# A helical minibinder against an MmcQ/YjbR family protein

A tryptophan sits on one strand of this binding site, in the company of lysine, arginine and methionine. Elsewhere the site offers tyrosines and histidine-rich loops. The target is an MmcQ/YjbR family DNA-binding protein from Chloroflexota, and the binder is a 70-residue miniprotein that meets it chiefly through its third helix.

Target sequence: MARATSKQAEQRRARLVTICEALPEVDTTGSQHLNFRVRGKVIAYYLDDHHCDGMIVVSVKTTPALQAMLVEDDPACFSLTPYMAHRGWVSVRIDGRSVDWDKVAALVRASYRLVAPKRLATQLPEA

Starting binder: MKEEFIEMVKKLLASPKKYAEEALELMKELAEKTDDESIQLDIFFNYDDIIYHKSKKAAEELIKIIEKLL

Co-folded model of the target and the binder:
């Protein structure tokens, strides 16, 4: 049964799409859950109520050091991505009272640099 | 075998709680057939969609992945 989508959640979903699609050759697929890919490789996964808990998360690839730091520093916002934590994947909540969009964008860009072909990754401007 | 994995996905869709543990073991085996993390993410996230949402679409996606890898 479909839940009513809040206006805020729709705005945040659209903002994430904008962030991801600003990156070179990123494709977006899906509906309730969104896949953001470059050359077939996932840079981010948008998951809306995936575990029937009302949570909305973005899963991105990070390094083991960054993953550990994020979860340790803010366990209410960051968690280990199920099944894929050993590969450096982390989940960040975007359903809270506020969202740190600068951090979300930085994490998406960092995931892109880890995942994308080197030639594309070097096209990203310095933050 | 491919047929064993496909049959398990169908059982999981029909009775998620009954087959959850057995299906997860097969999904871990399936994920080991590739080093592609994007395919691994697709395997586990579609498994979760079956578990939590009884998603027929997720089951169809898993079957496509099984046919590709096995």
């Amino acid at each position: 049964m479909a839940r009513a989508t809040s206006k805020q959640a729709e705005q945040r979903r659209a903002r994430l799409v904008t962030i991801c699609e600003a990156l070179p050759e990123v494709d977006t697929t899906g509906s309730q859950h969104l896949n953001f890919r470059v050359r077939g490789k996932v840079i981010a996964y948008y998951l809306d109520d995936h575990h029937c808990d009302g949570m909305i998360v973005v899963s991105v690839k990070t390094t083991p050091a960054l993953q550990a730091m994020l979860v340790e520093d803010d366990p209410a916002c960051f968690s280990l991505t199920p099944y894929m934590a050993h590969r450096g994947w982390v989940s960040v909540r975007i359903d809270g009272r506020s969202v740190d969009w600068d951090k979300v964008a930085a994490l998406v860009r960092a995931s892109y640099r880890l995942v994308a072909p080197k030639r594309l990754a070097t096209q990203l401007p310095e933050a | 075998m491919k047929e064993e994995f496909i049959e398990m996905v169908k059982k999981l869709l029909a009775s998620p709680k009954k087959y959850a543990e057995e299906a997860l073991e097969l999904m871990k085996e399936l994920a080991e057939k590739t080093d592609d993390e994007s395919i691994q993410l697709d395997i586990f996230f579609n498994y979760d969609d079956i578990i939590y949402h009884k998603s027929k679409k997720a089951a169809e996606e898993l079957i496509k992945i099984i046919e590709k890898l096995l």

All structures and binding outcomes here are computed predictions, not measurements. Each mutant is built on the baseline, the best design so far, and its mutations are kept only if it is predicted to bind better. Mutated residues always belong to the binder, and the residues they contact belong to the target.

## Mutant 1

Glu37 and Asp48 both change to Ala. Glu37 forms a salt bridge with target Lys61, hydrogen-bonds to Trp89 and touches Met84 and Arg87, while Asp48 hydrogen-bonds to His51 and Tyr83. The binder is predicted to hold the target far less firmly. No reliable complex emerges, plausibly because two well-separated polar anchors vanish together.

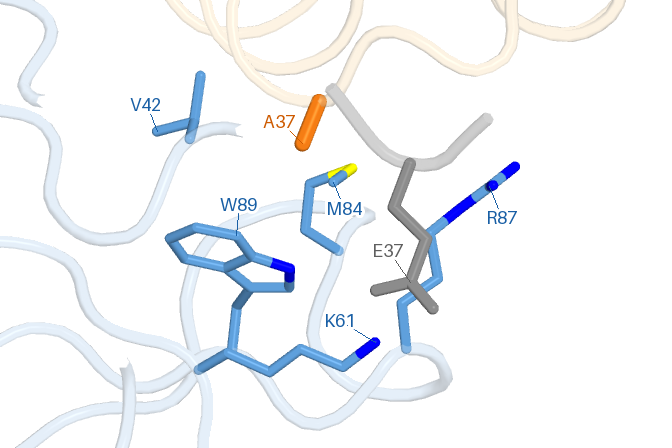
Glu37 to Ala near Lys61 and Trp89, with the old side chain gray, the new one orange and target residues blue. Throughout, dashed lines are the polar contacts of just the one model drawn; some don't hold up in repeat predictions, and the text doesn't count them.

## Mutant 2

Glu37, the partner of target Lys61, changes to Leu, and Tyr52, which rests against target His51, to His. This mutant should bind much less tightly than the baseline. Its placement is uncertain, but leucine cannot accept hydrogen bonds or balance a lysine's charge.

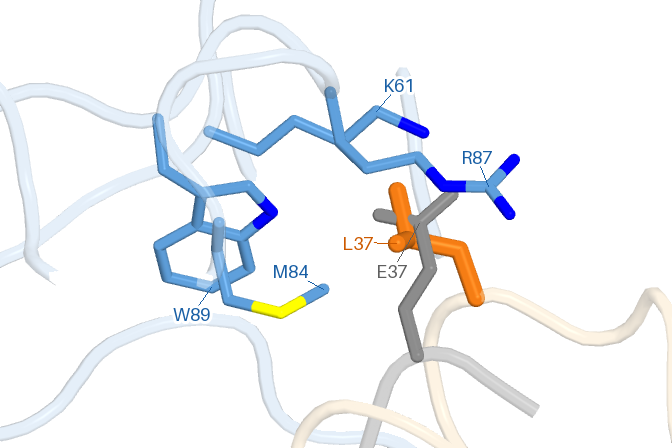
Glu37 to Leu, with target Lys61, Met84, Arg87 and Trp89.

## Mutant 3

Tyr47, touching target Tyr83, changes to Asn, and Lys56, which has no lasting target contact, to Glu. Predicted affinity stands above the baseline's, so both are carried forward. Neither new residue engages the target, although binder Glu37 gains a salt bridge to Arg87. The benefit may be indirect.

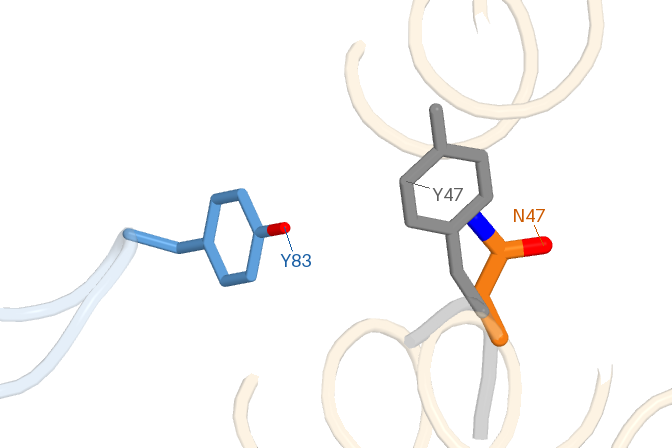
Tyr47 to Asn, with target Tyr83.

## Mutant 4

Glu37 changes to Gln, Phe45 to Met and Asp48 to Thr. Glu37 pairs with target Lys61 and Arg87, Phe45 lies against Tyr45, Leu47, His50 and Thr81, and Asp48 bonds to His51 and Tyr83. In the model, the binder appears to underperform the baseline. Gln37 offers hydrogen bonds but no charge, Met45 misses Thr81, and Thr48 loses the aspartate's hydrogen bonds. Any of these could contribute.

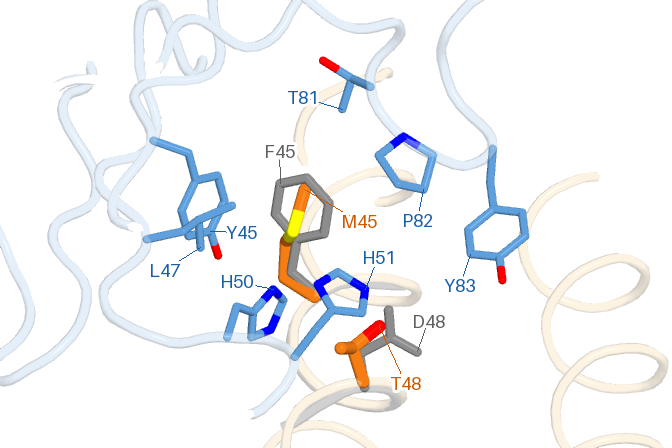
Phe45 to Met and Asp48 to Thr, with target Tyr45, His50, His51, Thr81 and Tyr83.

## Mutant 5

Phe44, against target Tyr83 and Met84, changes to Tyr. His53, hydrogen-bonded to the target backbone at Asp49 and His50, changes to Phe. Together they are a predicted setback for binding. Tyr44 keeps the same neighbors, whereas Phe53 leans on His50 and Cys52 without hydrogen bonding, which suggests that this backbone prefers a polar partner.

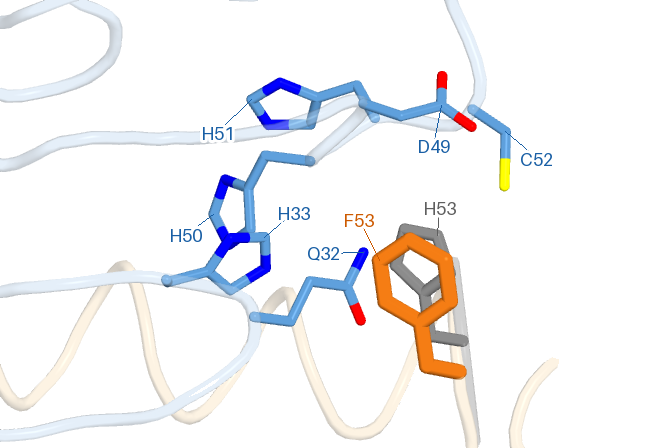
His53 to Phe, with target Asp49, His50 and Cys52.

## Mutant 6

Asp42, linked to target Arg37 by a salt bridge and Tyr45 by a hydrogen bond, changes to Glu. Phe45, whose contacts include Thr81, changes to Met. The modelled binder holds the target less firmly. Glu42 keeps the salt bridge but trades Tyr45 for Asn35, and Met45 again misses Thr81. Side-chain shape probably matters even when charge or hydrophobicity is conserved.

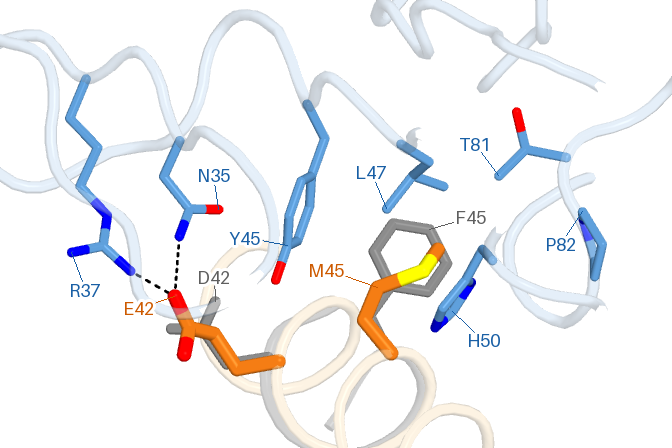
Asp42 to Glu and Phe45 to Met, with target Asn35, Arg37, Tyr45 and Thr81.

## Mutant 7

Glu37 changes to Gln, Phe45 to Tyr and Tyr52 to Ile. The originals touch target Lys61, the patch around Leu47, and His51 and Cys52, respectively. This mutant should bind far less tightly, and it finds no dependable pose. Gln37 allowed one in mutant 4, so the other mutations probably contribute.

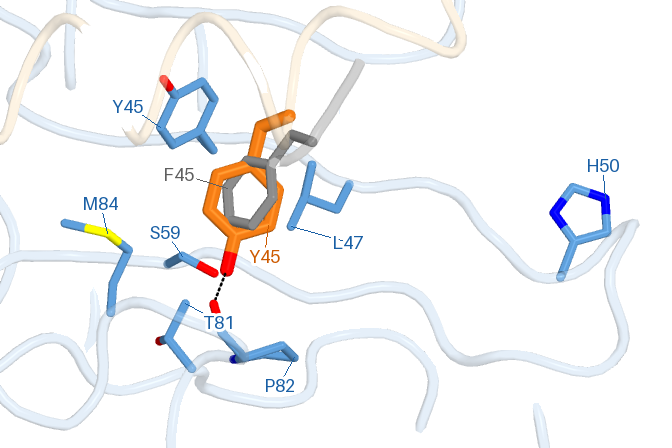
Phe45 to Tyr, with target Tyr45, Leu47, His50 and Thr81.

## Mutant 8

Glu37, paired with target Lys61 and Arg87, changes to His, and Asp49, bonded to His33, also to His. Leu41, nestled among target Val42, Tyr45, Met84 and Trp89, changes to Lys. Computed affinity falls far below the baseline's. The arrangement is unresolved, but burying a lysine while removing an acid from basic partners is likely to be costly.

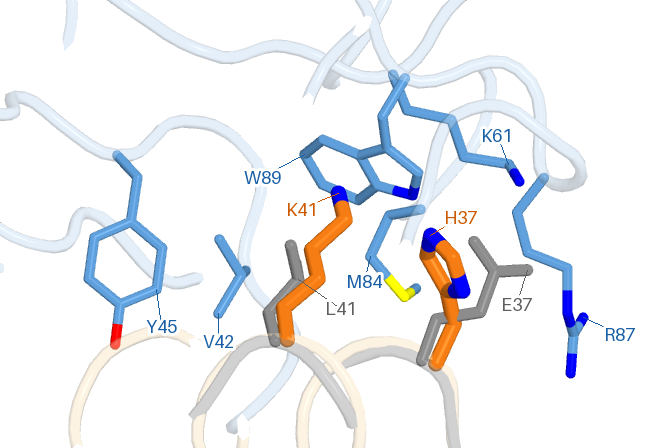
Glu37 to His and Leu41 to Lys, laid onto the earlier design's pose, with target Val42, Lys61, Met84 and Trp89.

## Mutant 9

Asp42, bonded to target Arg37 and Tyr45, changes to Ala, and Tyr52, against His51 and Cys52, to Phe. The binder is predicted to underperform the baseline badly. Phe52 preserves its contacts, while Ala42 only grazes Tyr45, making the lost polar bonds the likelier cause.

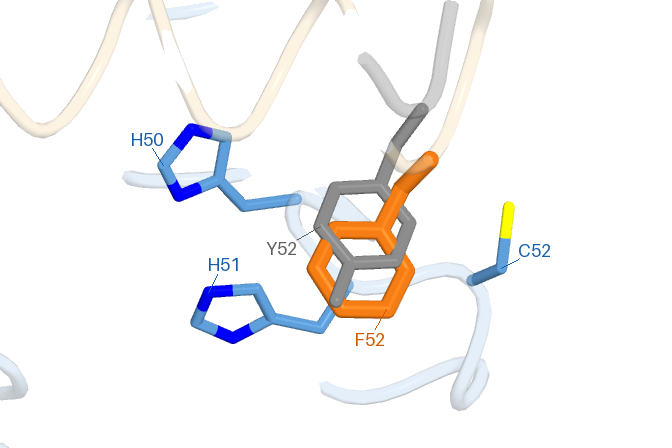
Tyr52 to Phe, with target His50, His51 and Cys52.

## Mutant 10

Glu37 changes to Asp, Ser38 to Asn and Asp42 to Tyr. The originals bond to target Lys61, Arg87 and Trp89, to the Val42 backbone, and to Arg37 and Tyr45, respectively. The combination is a computed setback. Asp37 retains its salt bridges, but the bonds from positions 38 and 42 disappear, probably at a cost. The decline is milder than in mutant 9, so losing Asp42 may not fully explain that result.

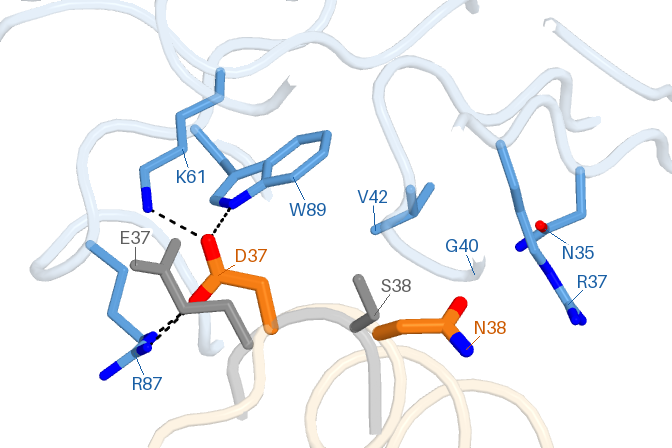
Glu37 to Asp and Ser38 to Asn, with target Val42, Lys61, Arg87 and Trp89.

## Mutant 11

Leu41 changes to Phe, Phe45 to Tyr and Asp49 to Glu. The first two cover hydrophobic surface around target Tyr45, and the third bonds to His33. The binder is expected to hold the target much less firmly. Phe41 exchanges Val42 for Thr81, Tyr45 of the binder exchanges Thr81 for His33, and Glu49 adds a bond to His50. Crowding is possible, but the contacts do not explain so large a drop.

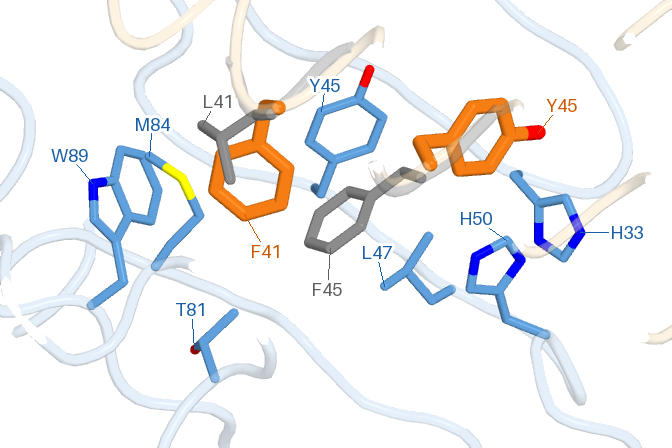
Leu41 to Phe and Phe45 to Tyr, with target His33, Tyr45, Thr81 and Trp89.

## Mutant 12

Glu37, beside target Lys61 and Arg87, changes to Lys, and Tyr52, against His51 and Cys52, to Phe. This mutant should bind far less tightly. No convincing complex forms. Repulsion between positive charges is a likely reason, although Phe52 also features in mutant 9.

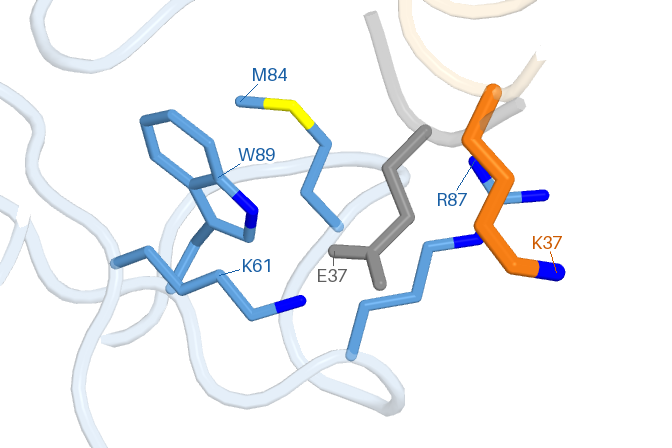
Glu37 to Lys, with target Lys61, Arg87 and Trp89.

## Mutant 13

Glu37 changes to Ala and Leu41 to Ile, both originally touching target Met84 and Trp89. Predicted affinity stands far below the baseline's. Ile41 keeps all of leucine's neighbors, while Ala37 merely brushes Met84. The missing salt bridges and Trp89 hydrogen bond seem the main loss.

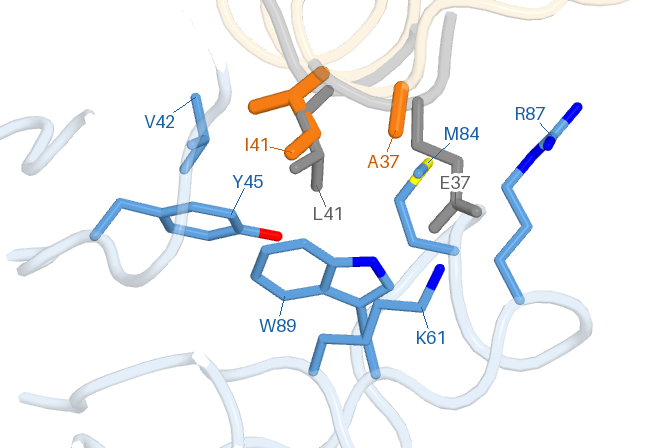
Glu37 to Ala and Leu41 to Ile, with target Val42, Lys61, Met84 and Trp89.

## Mutant 14

Leu41, in the hollow beside target Trp89, changes to Met. Asp49, bonded to His33, changes to Tyr, and Ser55, without a steady partner, to Asp. In the model, the binder appears to outbind the baseline, and all three are carried forward. Met41 keeps the same neighbors, Tyr49 bonds to His33 while covering it, Leu47 and His50, and Asp55 also bonds to His33. Fuller engagement of this histidine may explain the gain.

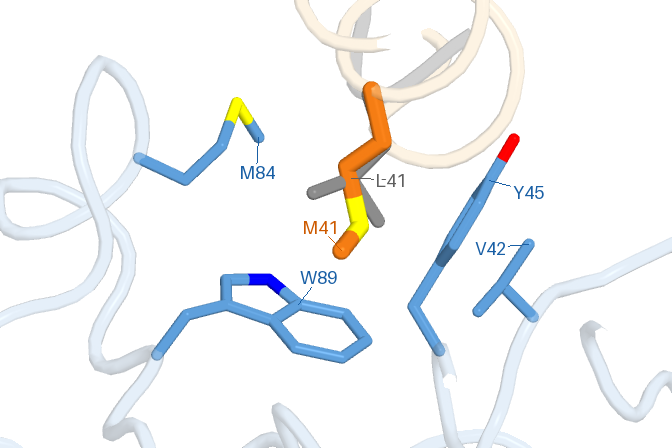
Leu41 to Met, with target Val42, Tyr45, Met84 and Trp89.

## Mutant 15

Asn46, which skims target Tyr45, changes to His, and Tyr52, against His51 and Cys52, to Met. The pair is a predicted setback. His46 gains a bond to His33, but Met52 loses Cys52, binder Asp48 leaves His51, and binder Tyr49 leaves Leu47. One new bond apparently cannot offset the loosening nearby.

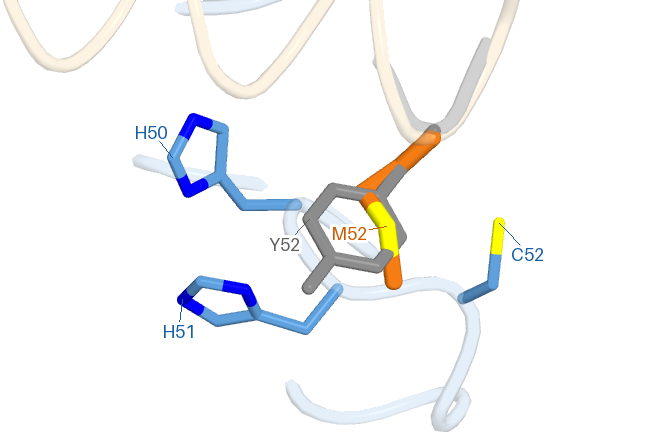
Tyr52 to Met, with target His50, His51 and Cys52.

## Mutant 16

Leu24, touching target Tyr83, changes to Glu, and Glu37, paired with Lys61, to Arg. Phe45, against target Tyr45, Leu47 and Thr81, changes to Val. The binder is predicted to hold the target far less firmly, with no trustworthy pose. Charge reversal and lost hydrophobic surface are both plausible causes.

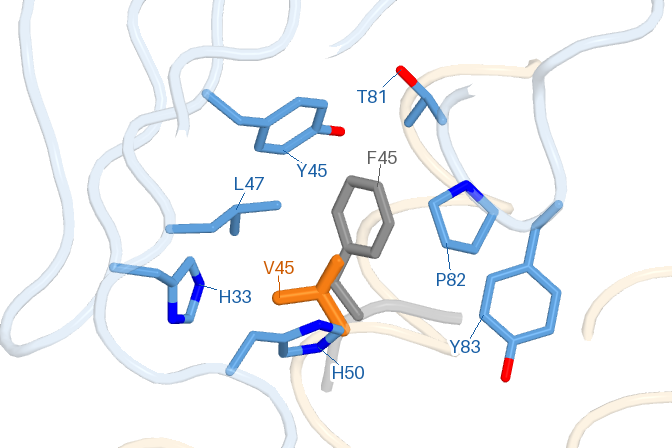
Phe45 to Val, with target Tyr45, Leu47, His50 and Thr81.

## Mutant 17

Leu24, against target Tyr83, changes to Val, and Tyr49, bonded to His33, to Phe. This mutant should bind less tightly. Val24 scarcely reaches Tyr83. Phe49 keeps its ring contacts but cannot bond to His33, and binder Asp55 loses its bond there too. Either mutation could be responsible.

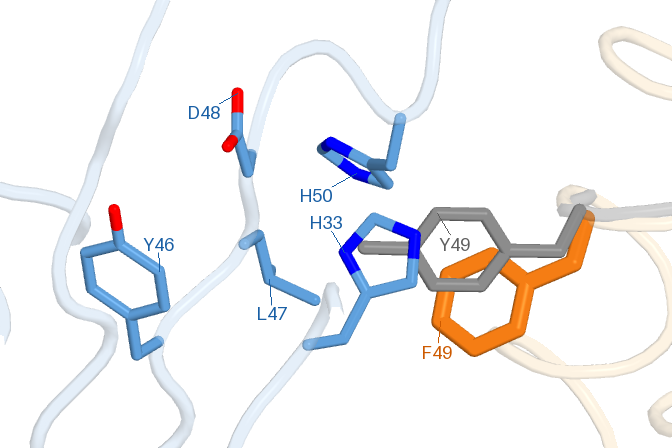
Tyr49 to Phe, with target His33, Leu47 and His50.

## Mutant 18

Phe44, against target Tyr83, changes to Tyr, and Tyr49, the partner of His33, again to Phe. Computed affinity stands below the baseline's. Tyr44 adds contact with Met84, but the bonds from positions 49 and 55 to His33 vanish again. The repetition suggests that the tyrosine hydroxyl at 49 is useful.

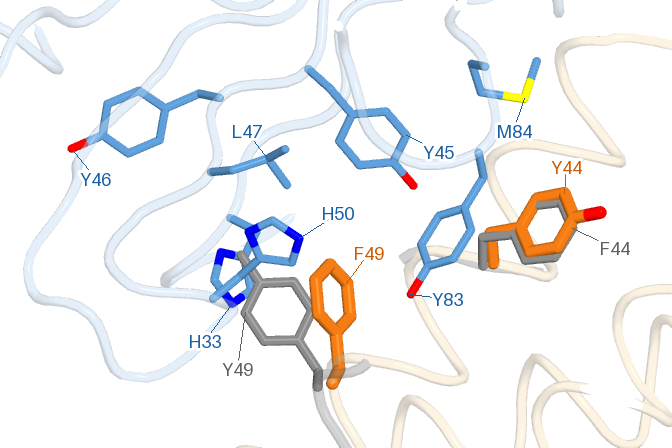
Tyr49 to Phe and Phe44 to Tyr, with target His33, His50, Tyr83 and Met84.

## Mutant 19

Lys57 changes to Glu and Leu70 to Gln, neither having a lasting target contact beforehand. The modelled binder appears to outbind the baseline, and both are kept. Gln70 makes no steady contact, but Glu57 hydrogen-bonds to target Ser31 and binder Asp55 settles against His33. Extending the interface may account for the gain, even though binder Tyr49 now bonds to the backbone of target Asp48 instead of His33.

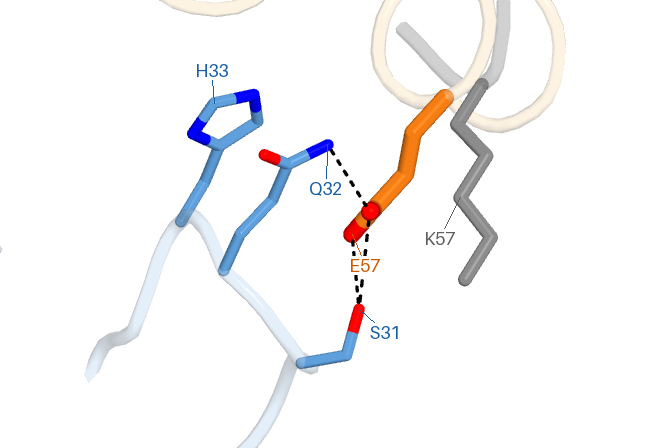
Lys57 to Glu, with target Ser31, Gln32 and His33.

## What the target wants

The best design is mutant 19, predicted to bind far better than the start, with a confidently modelled interface. It carries Met41, Asn47, Tyr49, Asp55, Glu56, Glu57 and Gln70.

Final binder: MKEEFIEMVKKLLASPKKYAEEALELMKELAEKTDDESIQMDIFFNNDYIIYHKDEEAAEELIKIIEKLQ

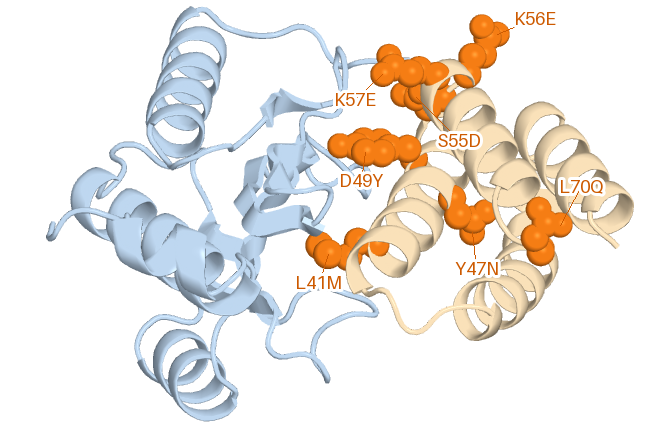
The final complex, with the target pale blue, the binder pale orange and side chains that differ from the start as orange spheres.

No mutation was tested alone, so individual preferences remain inferences. The predictions favor a hydrophobic center, with binder Met41 or Leu41 beside target Trp89, Phe45 against Tyr45 and Leu47, and Leu24 and Phe44 against Tyr83.

Around it they favor acids: binder Glu37 for target Lys61 and Trp89, Asp42 for Arg37 and Tyr45, and Asp48 for His51 and Tyr83. Binder Ser38 and His53 supply hydrogen bonds to the target backbone. Toward the histidine-rich loops, the predictions favor binder Tyr49 and Tyr52 for broad contact, with Asp55 and Glu57 reaching target His33 and Ser31.

They disfavor replacing Glu37, especially with a positive or nonpolar residue, as well as placing charge or an aromatic ring at 41, altering Phe45, and removing the hydrogen-bonding groups at 42, 48, 49 or 53.